Minibinder design against a Pseudonocardia nuclear transport factor 2 family protein

The starting design is a 65-residue minibinder whose two helices lie across the strands and nearby loops of the target, a nuclear transport factor 2 family protein from Pseudonocardia.

Target sequence, possibly one domain of the protein: MTDIQAFADRYVAIWNEADPATRRAAVDELWAPDATEYTDTREHRGHAALRERVRSSHDELVADKGYRFHRDGPAHGHHGTVAFRAVMRPAAGGDVEWSALIVARLDDEGRIREDHQFALAP

Starting design: SSEEDEEFERQLRRRRRSIRVLQDVLEDMESDPDNPDLDEEFRQELRSALRQQMRYERMERRRMQ

Modelled complex:
Amino acid sequence: MTDIQAFADRYVAIWNEADPATRRAAVDELWAPDATEYTDTREHRGHAALRERVRSSHDELVADKGYRFHRDGPAHGHHGTVAFRAVMRPAAGGDVEWSALIVARLDDEGRIREDHQFALAP
Amino acid sequence: SSEEDEEFERQLRRRRRSIRVLQDVLEDMESDPDNPDLDEEFRQELRSALRQQMRYERMERRRMQ
């Protein structure tokens, strides 16, 4: 399955998922076991690291600070690559406080082999 | 220290990987004859991200000099 709009929505939804077991399962389903996520200053390889990376951001930004993540605009797909914008804003209402261009390179099974979060200038 | 040098080298390698990924995506999107109406705004966004990553790489490279 590689409906690119659904993929992008699933990617964003993981960060918002409050149930730890559901969130961990979603990480395992979305990323390949040997996948790496790159941010501007860090990299996280493998399911254990990815689960902790997602947990830490969810707990700080969503659970503690009350933000939510959304896909902003359409996702684009081409030859196993999916790219889209993601934004973060207060769940209670307010302006976008962080945004990124997400680029995910998929394997033959449609799982992320490698993804990048490129923080965008405000 | 050698620990700081290793971290700067790792950061520089990570930066260069990001540049290669963006270049590959842009090249692939631009070379596809079946995709003449790709979202020009999105393509420009990718180019802007690429330029920013290249600026960071130059700054980081000079710091290691």

On the binder's first helix, Arg14, Arg15 and Arg17 form salt bridges with target Glu43, Asp40 and Glu114, respectively. Ser18, Val21 and Leu22 cover target Val103, His116 and Phe118, and Asp28 hydrogen-bonds to target His78 and His79. The second helix sets Phe42, Glu45, Leu46 and Gln53 against the strands.

All structures and outcomes here come from computation, not from an assay. Each variant is compared with the working design, the best so far. Residues are the binder's unless marked as the target's.

Variant 1. With Asp28 to Thr and Gln53 to Val applied, predicted binding is greatly reduced. Thr28 keeps a backbone hydrogen bond to target His78 but loses target His79, while Val53 still meets target Phe118. Losing a carboxylate suited to the histidines may matter, though the changes cannot be separated.

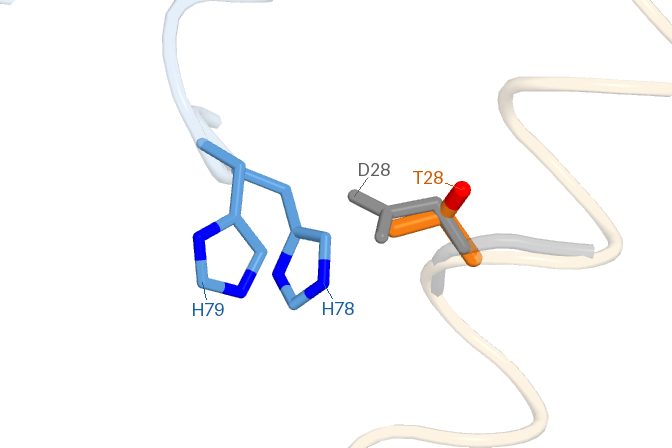
Asp28 to Thr beside target His78 and His79, with the old side chain gray, the new one orange and target residues blue. Throughout, dashed lines are the polar contacts of just the one model drawn; the text follows the consensus of the predictions, so the two can differ.

Variant 2. Arg14 to Lys with Asn35 to Gln is expected to leave binding about as is. Lys14 gives up the salt bridge to target Glu43, but stays against target Tyr38 and Thr41 and finds the backbone of target Thr39 and Asp40, which may compensate. Position 35 remains peripheral. Neither change is kept.

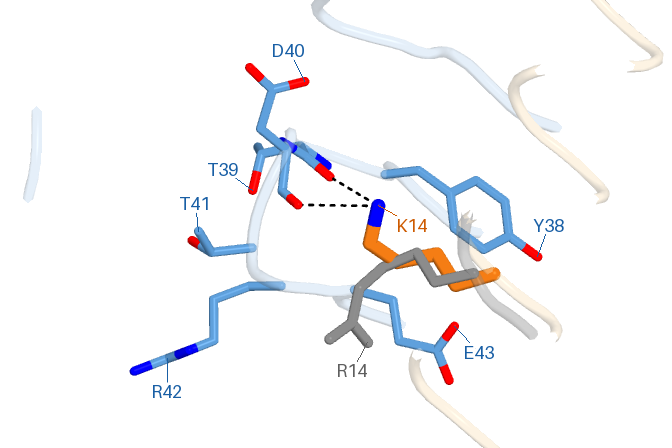
Arg14 to Lys beside target Tyr38 through Glu43.

Variant 3. In this model, Ser18 to Thr with Ala49 to Thr leaves the binder little better or worse at binding. Thr18 adds target His116 to its contact with target Phe118, and Thr49 reaches target Leu101 and Phe118. The extra contact brings no evident gain, and the starting design stays.

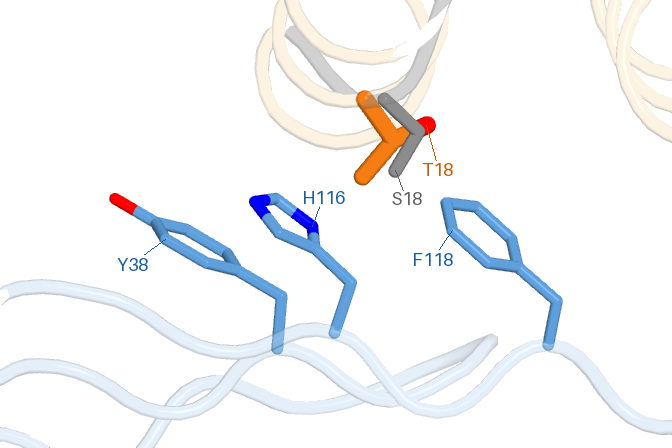
Ser18 to Thr beside target Tyr38, His116 and Phe118.

Variant 4. Given Leu22 to Tyr and Glu45 to Gln, the binder's modelled hold loosens sharply. Tyr22 reaches target Leu101 as well as Phe118, but Gln53 loses that phenylalanine, suggesting that the larger ring shifts the fit. Neutral Gln45 turns the salt bridge with target Arg85 into a hydrogen bond. Either could be costly.

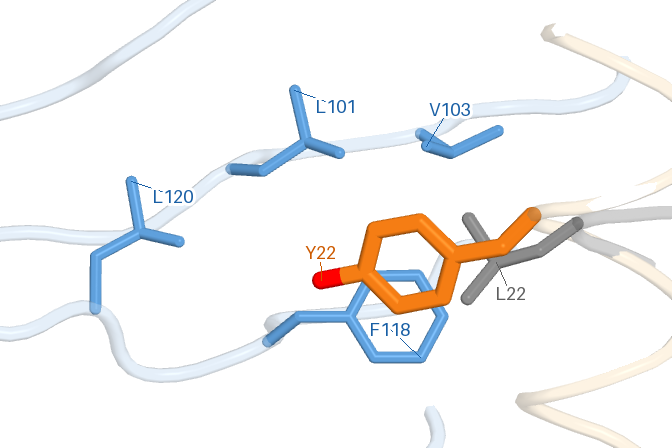
Leu22 to Tyr beside target Leu101, Val103, Phe118 and Leu120.

Variant 5. With Leu22 to Met and Leu46 to Pro, predicted affinity sinks far below the working design's. The leucines rested on target Phe118 and Leu101, respectively; the variant cannot be placed reliably on the target. Proline may disrupt the second helix, although its effect is not isolated.

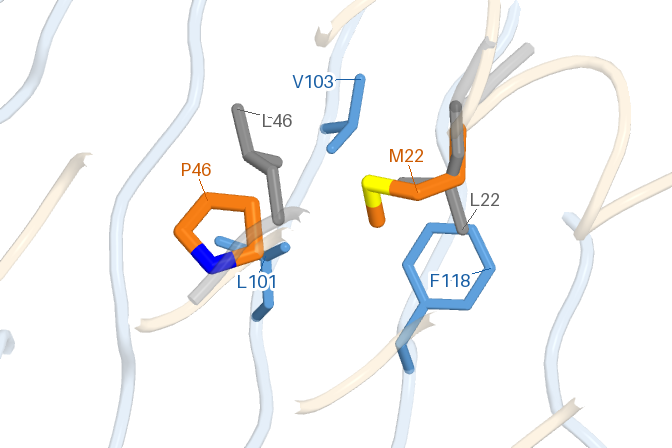
Leu22 to Met and Leu46 to Pro beside target Leu101, Val103 and Phe118.

Variant 6. With Arg15 to Tyr and Ser31 to Asn applied, predicted binding is roughly maintained. Tyr15 only grazes target Asp40, where arginine made a salt bridge, and position 31 has no lasting contact either way. That bridge seems dispensable here. Neither change is adopted.

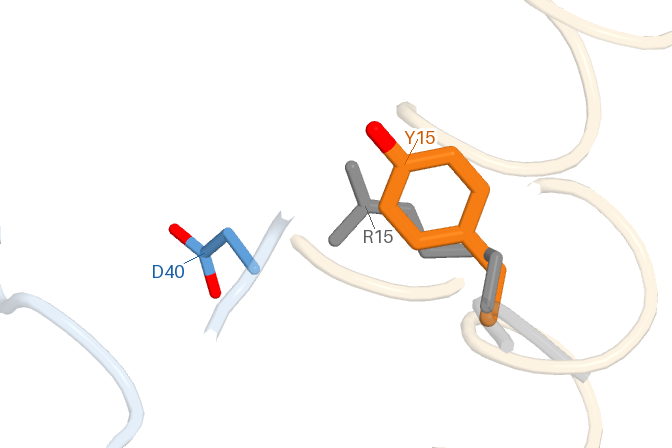
Arg15 to Tyr beside target Asp40.

Variant 7. Ser18 to Ala with Val21 to Leu is expected to improve binding. Ala18 stays on target Phe118 without a hydroxyl to accommodate. Leu21 retains valine's contacts with target Val103 and His116 and extends to target Arg105 and Phe118. Fuller nonpolar coverage and two good helix formers plausibly help. Both changes enter the working design.

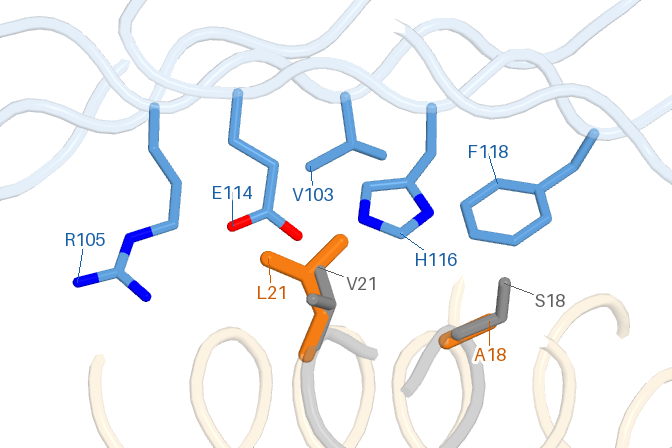
Val21 to Leu and Ser18 to Ala beside target Val103, Arg105, Glu114, His116 and Phe118.

Variant 8. In this model, Gln11 to Arg with Leu38 to Ile leaves the binder worse at binding. Arg11 loses glutamine's hydrogen bond to the backbone of target Asp40, and Ile38 loses a faint contact with target His76. Variant 2 tolerated losing that hydrogen bond, so it is an incomplete explanation.

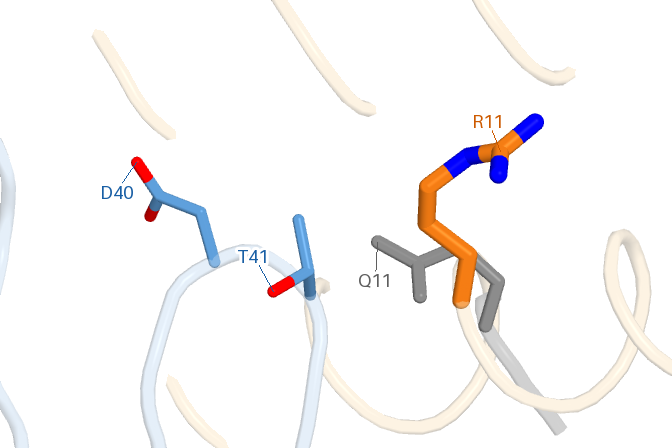
Gln11 to Arg beside target Asp40 and Thr41.

Variant 9. Given Leu22 to Phe and Leu46 to Gly, the predicted hold loosens greatly. No reliable bound arrangement emerges to replace the leucines' contacts with target Phe118 and Leu101. Glycine removes a nonpolar side chain and favors helices poorly, while phenylalanine adds bulk; either may disturb the fit.

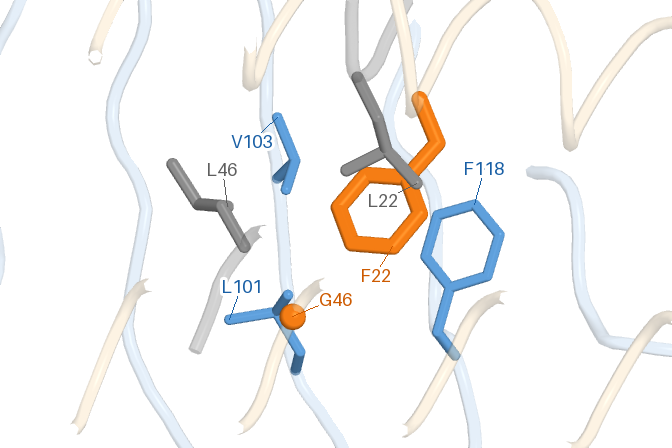
Leu22 to Phe and Leu46 to Gly beside target Leu101, Val103 and Phe118.

Variant 10. With Leu21 to Gln and Asp39 to Tyr, computed affinity falls well below the working design's. Gln21 hydrogen-bonds to target Arg105 but leaves target Val103 and Phe118. Tyr39 settles against target His78, where aspartate only brushed target His76. The new contacts apparently fail to repay the lost hydrophobic cover.

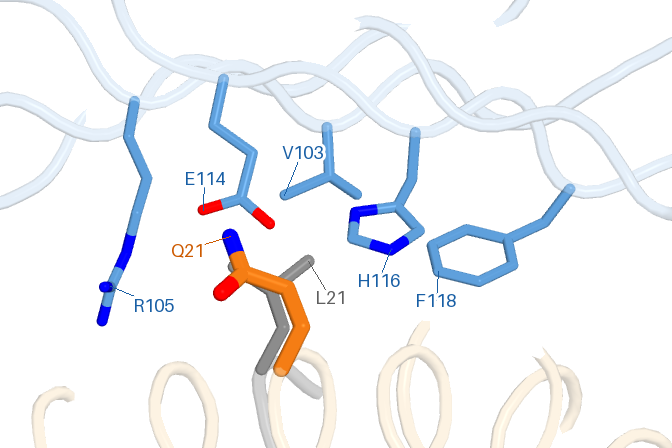
Leu21 to Gln beside target Val103, Arg105, Glu114, His116 and Phe118.

Variant 11. With Asp28 to Asn and Gln53 to Leu applied, predicted binding is much reduced. Asn28 resembles aspartate in shape but keeps only the backbone hydrogen bond to target His78. Leu53 remains on target Phe118. As in variant 1, losing either the charge at 28 or the amide at 53 could be responsible.

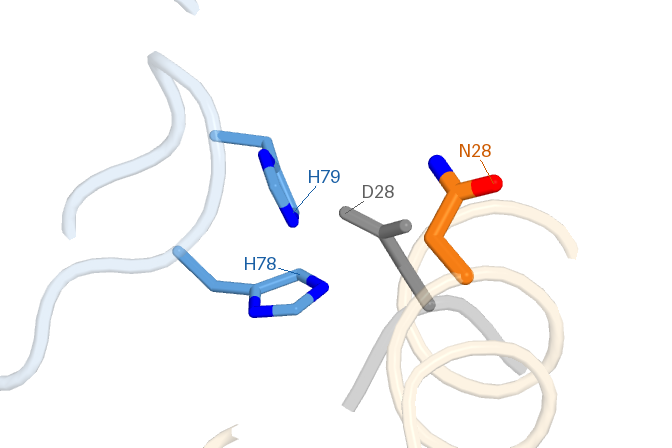
Asp28 to Asn beside target His78 and His79.

Variant 12. Arg14 to Phe with Met29 to Phe is expected to weaken binding. Phe14 lies on target Tyr38 and Thr41 but, unlike arginine or lysine, cannot donate side-chain hydrogen bonds to the nearby backbone. Phe29 spreads over target His76, Gly77, His78 and Thr81, where methionine hardly made contact, without rescuing the pair.

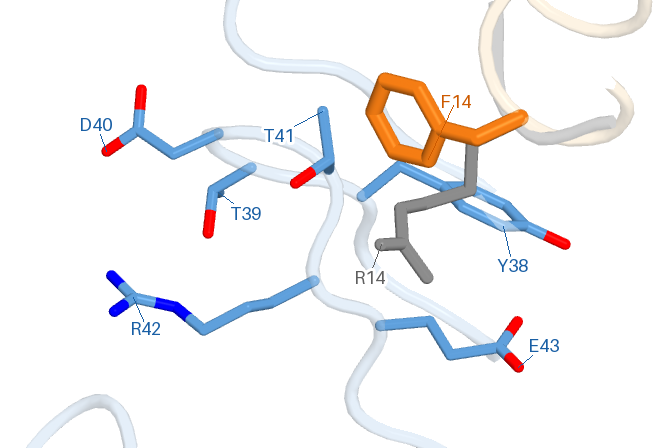
Arg14 to Phe beside target Tyr38 through Glu43.

Variant 13. In this model, Leu22 to Met with Gln53 to Met leaves the binder far worse at binding. Met22 moves from target Phe118 to Leu101 and Val103, and Leu21 also loses the phenylalanine, although Met53 keeps it. Poorer coverage of that ring may contribute.

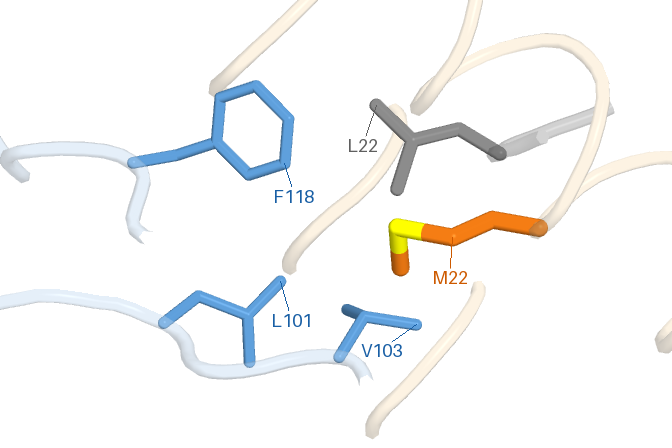
Leu22 to Met beside target Leu101, Val103 and Phe118.

Variant 14. Given Arg15 to Asn and Ala18 to Thr, the modelled hold loosens markedly. Asn15 abandons target Asp40. Thr18 gains a hydrogen bond to target His116, but Leu21 and Gln53 come off target Phe118. Threonine here and loss of the Asp40 bridge were each tolerated earlier, so crowding beside the newer Leu21 is one possible cause.

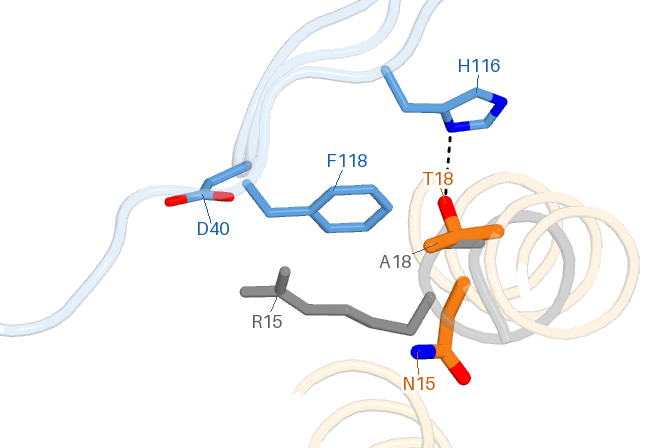
Ala18 to Thr and Arg15 to Asn beside target Asp40, His116 and Phe118.

Variant 15. With Leu22 to Val and Phe42 to Gln, predicted affinity drops far below the working design's. Val22 still meets target Phe118. Phe42 covered target His76, Ala83 and Leu101, whereas Gln42 only skims target Pro74 and His76. A polar amide probably suits this largely nonpolar patch poorly, though the shorter valine may also contribute.

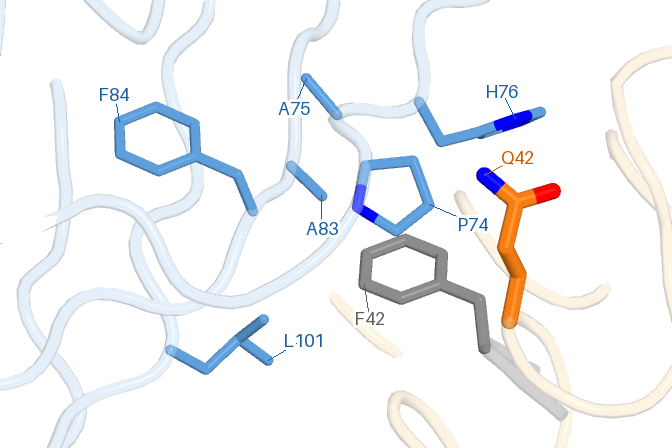
Phe42 to Gln beside target His76, Ala83, Phe84 and Leu101.

Variant 16. With Val25 to Phe and Ala49 to Val applied, predicted binding is enhanced. Phe25 extends from target Thr81 to Ala83. Val49 sits against target Leu101 and Phe118, where alanine scarcely reached the leucine. Leu21 loses target Phe118 and Phe42 loses target Leu101, but the added nonpolar bulk seems to compensate. Both changes are kept.

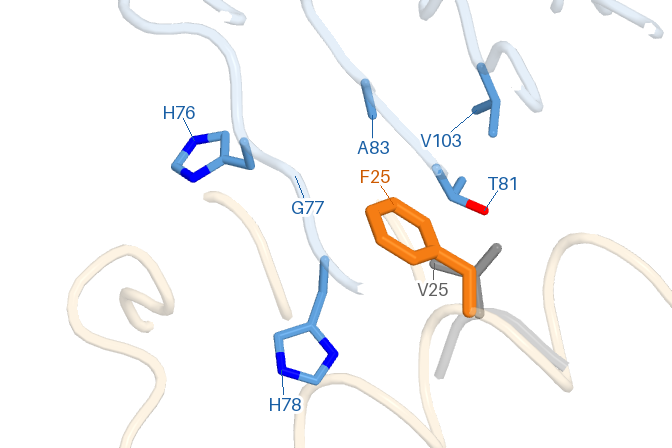
Val25 to Phe beside target His76, His78, Thr81, Ala83 and Val103.

Variant 16 is the best design overall, carrying Ser18 to Ala, Val21 to Leu, Val25 to Phe and Ala49 to Val. Its interface is confidently modelled, and its predicted binding is far better than the starting design's.

Final design: SSEEDEEFERQLRRRRRAIRLLQDFLEDMESDPDNPDLDEEFRQELRSVLRQQMRYERMERRRMQ

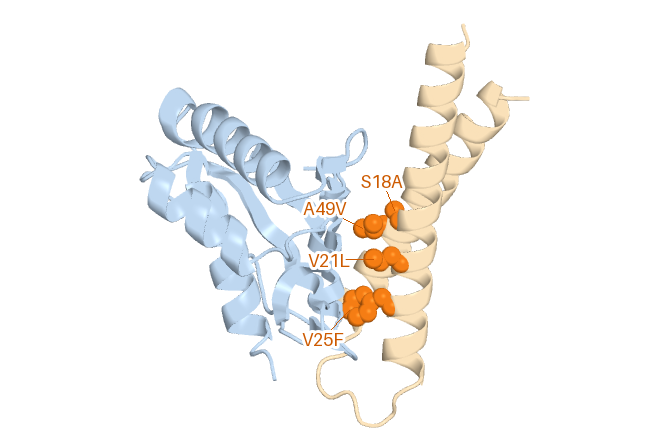
The final complex, with the target pale blue, the binder pale orange and side chains that differ from the start as orange spheres.

Because changes came in pairs, preferences at single positions are inferences. The predictions favor close nonpolar coverage of the target's strands: small Ala18, Leu22 and Val49 around target Phe118, Leu21 on target Val103 and His116, and aromatic Phe25 and Phe42 near target Ala83. They also favor retaining Leu46 and Gln53.

Around that center, the favored designs keep acidic Asp28 at target His78 and His79, Glu45 at target Arg85, and a basic hydrogen-bond donor at position 14. Arg17 at target Glu114 is never varied, and position 15 shows some tolerance. The predictions argue against polar replacements at 21 or 42, proline or glycine at 46, and hydrophobic replacements at 53. They also discourage replacing Leu22, since every variant that does so fares far worse.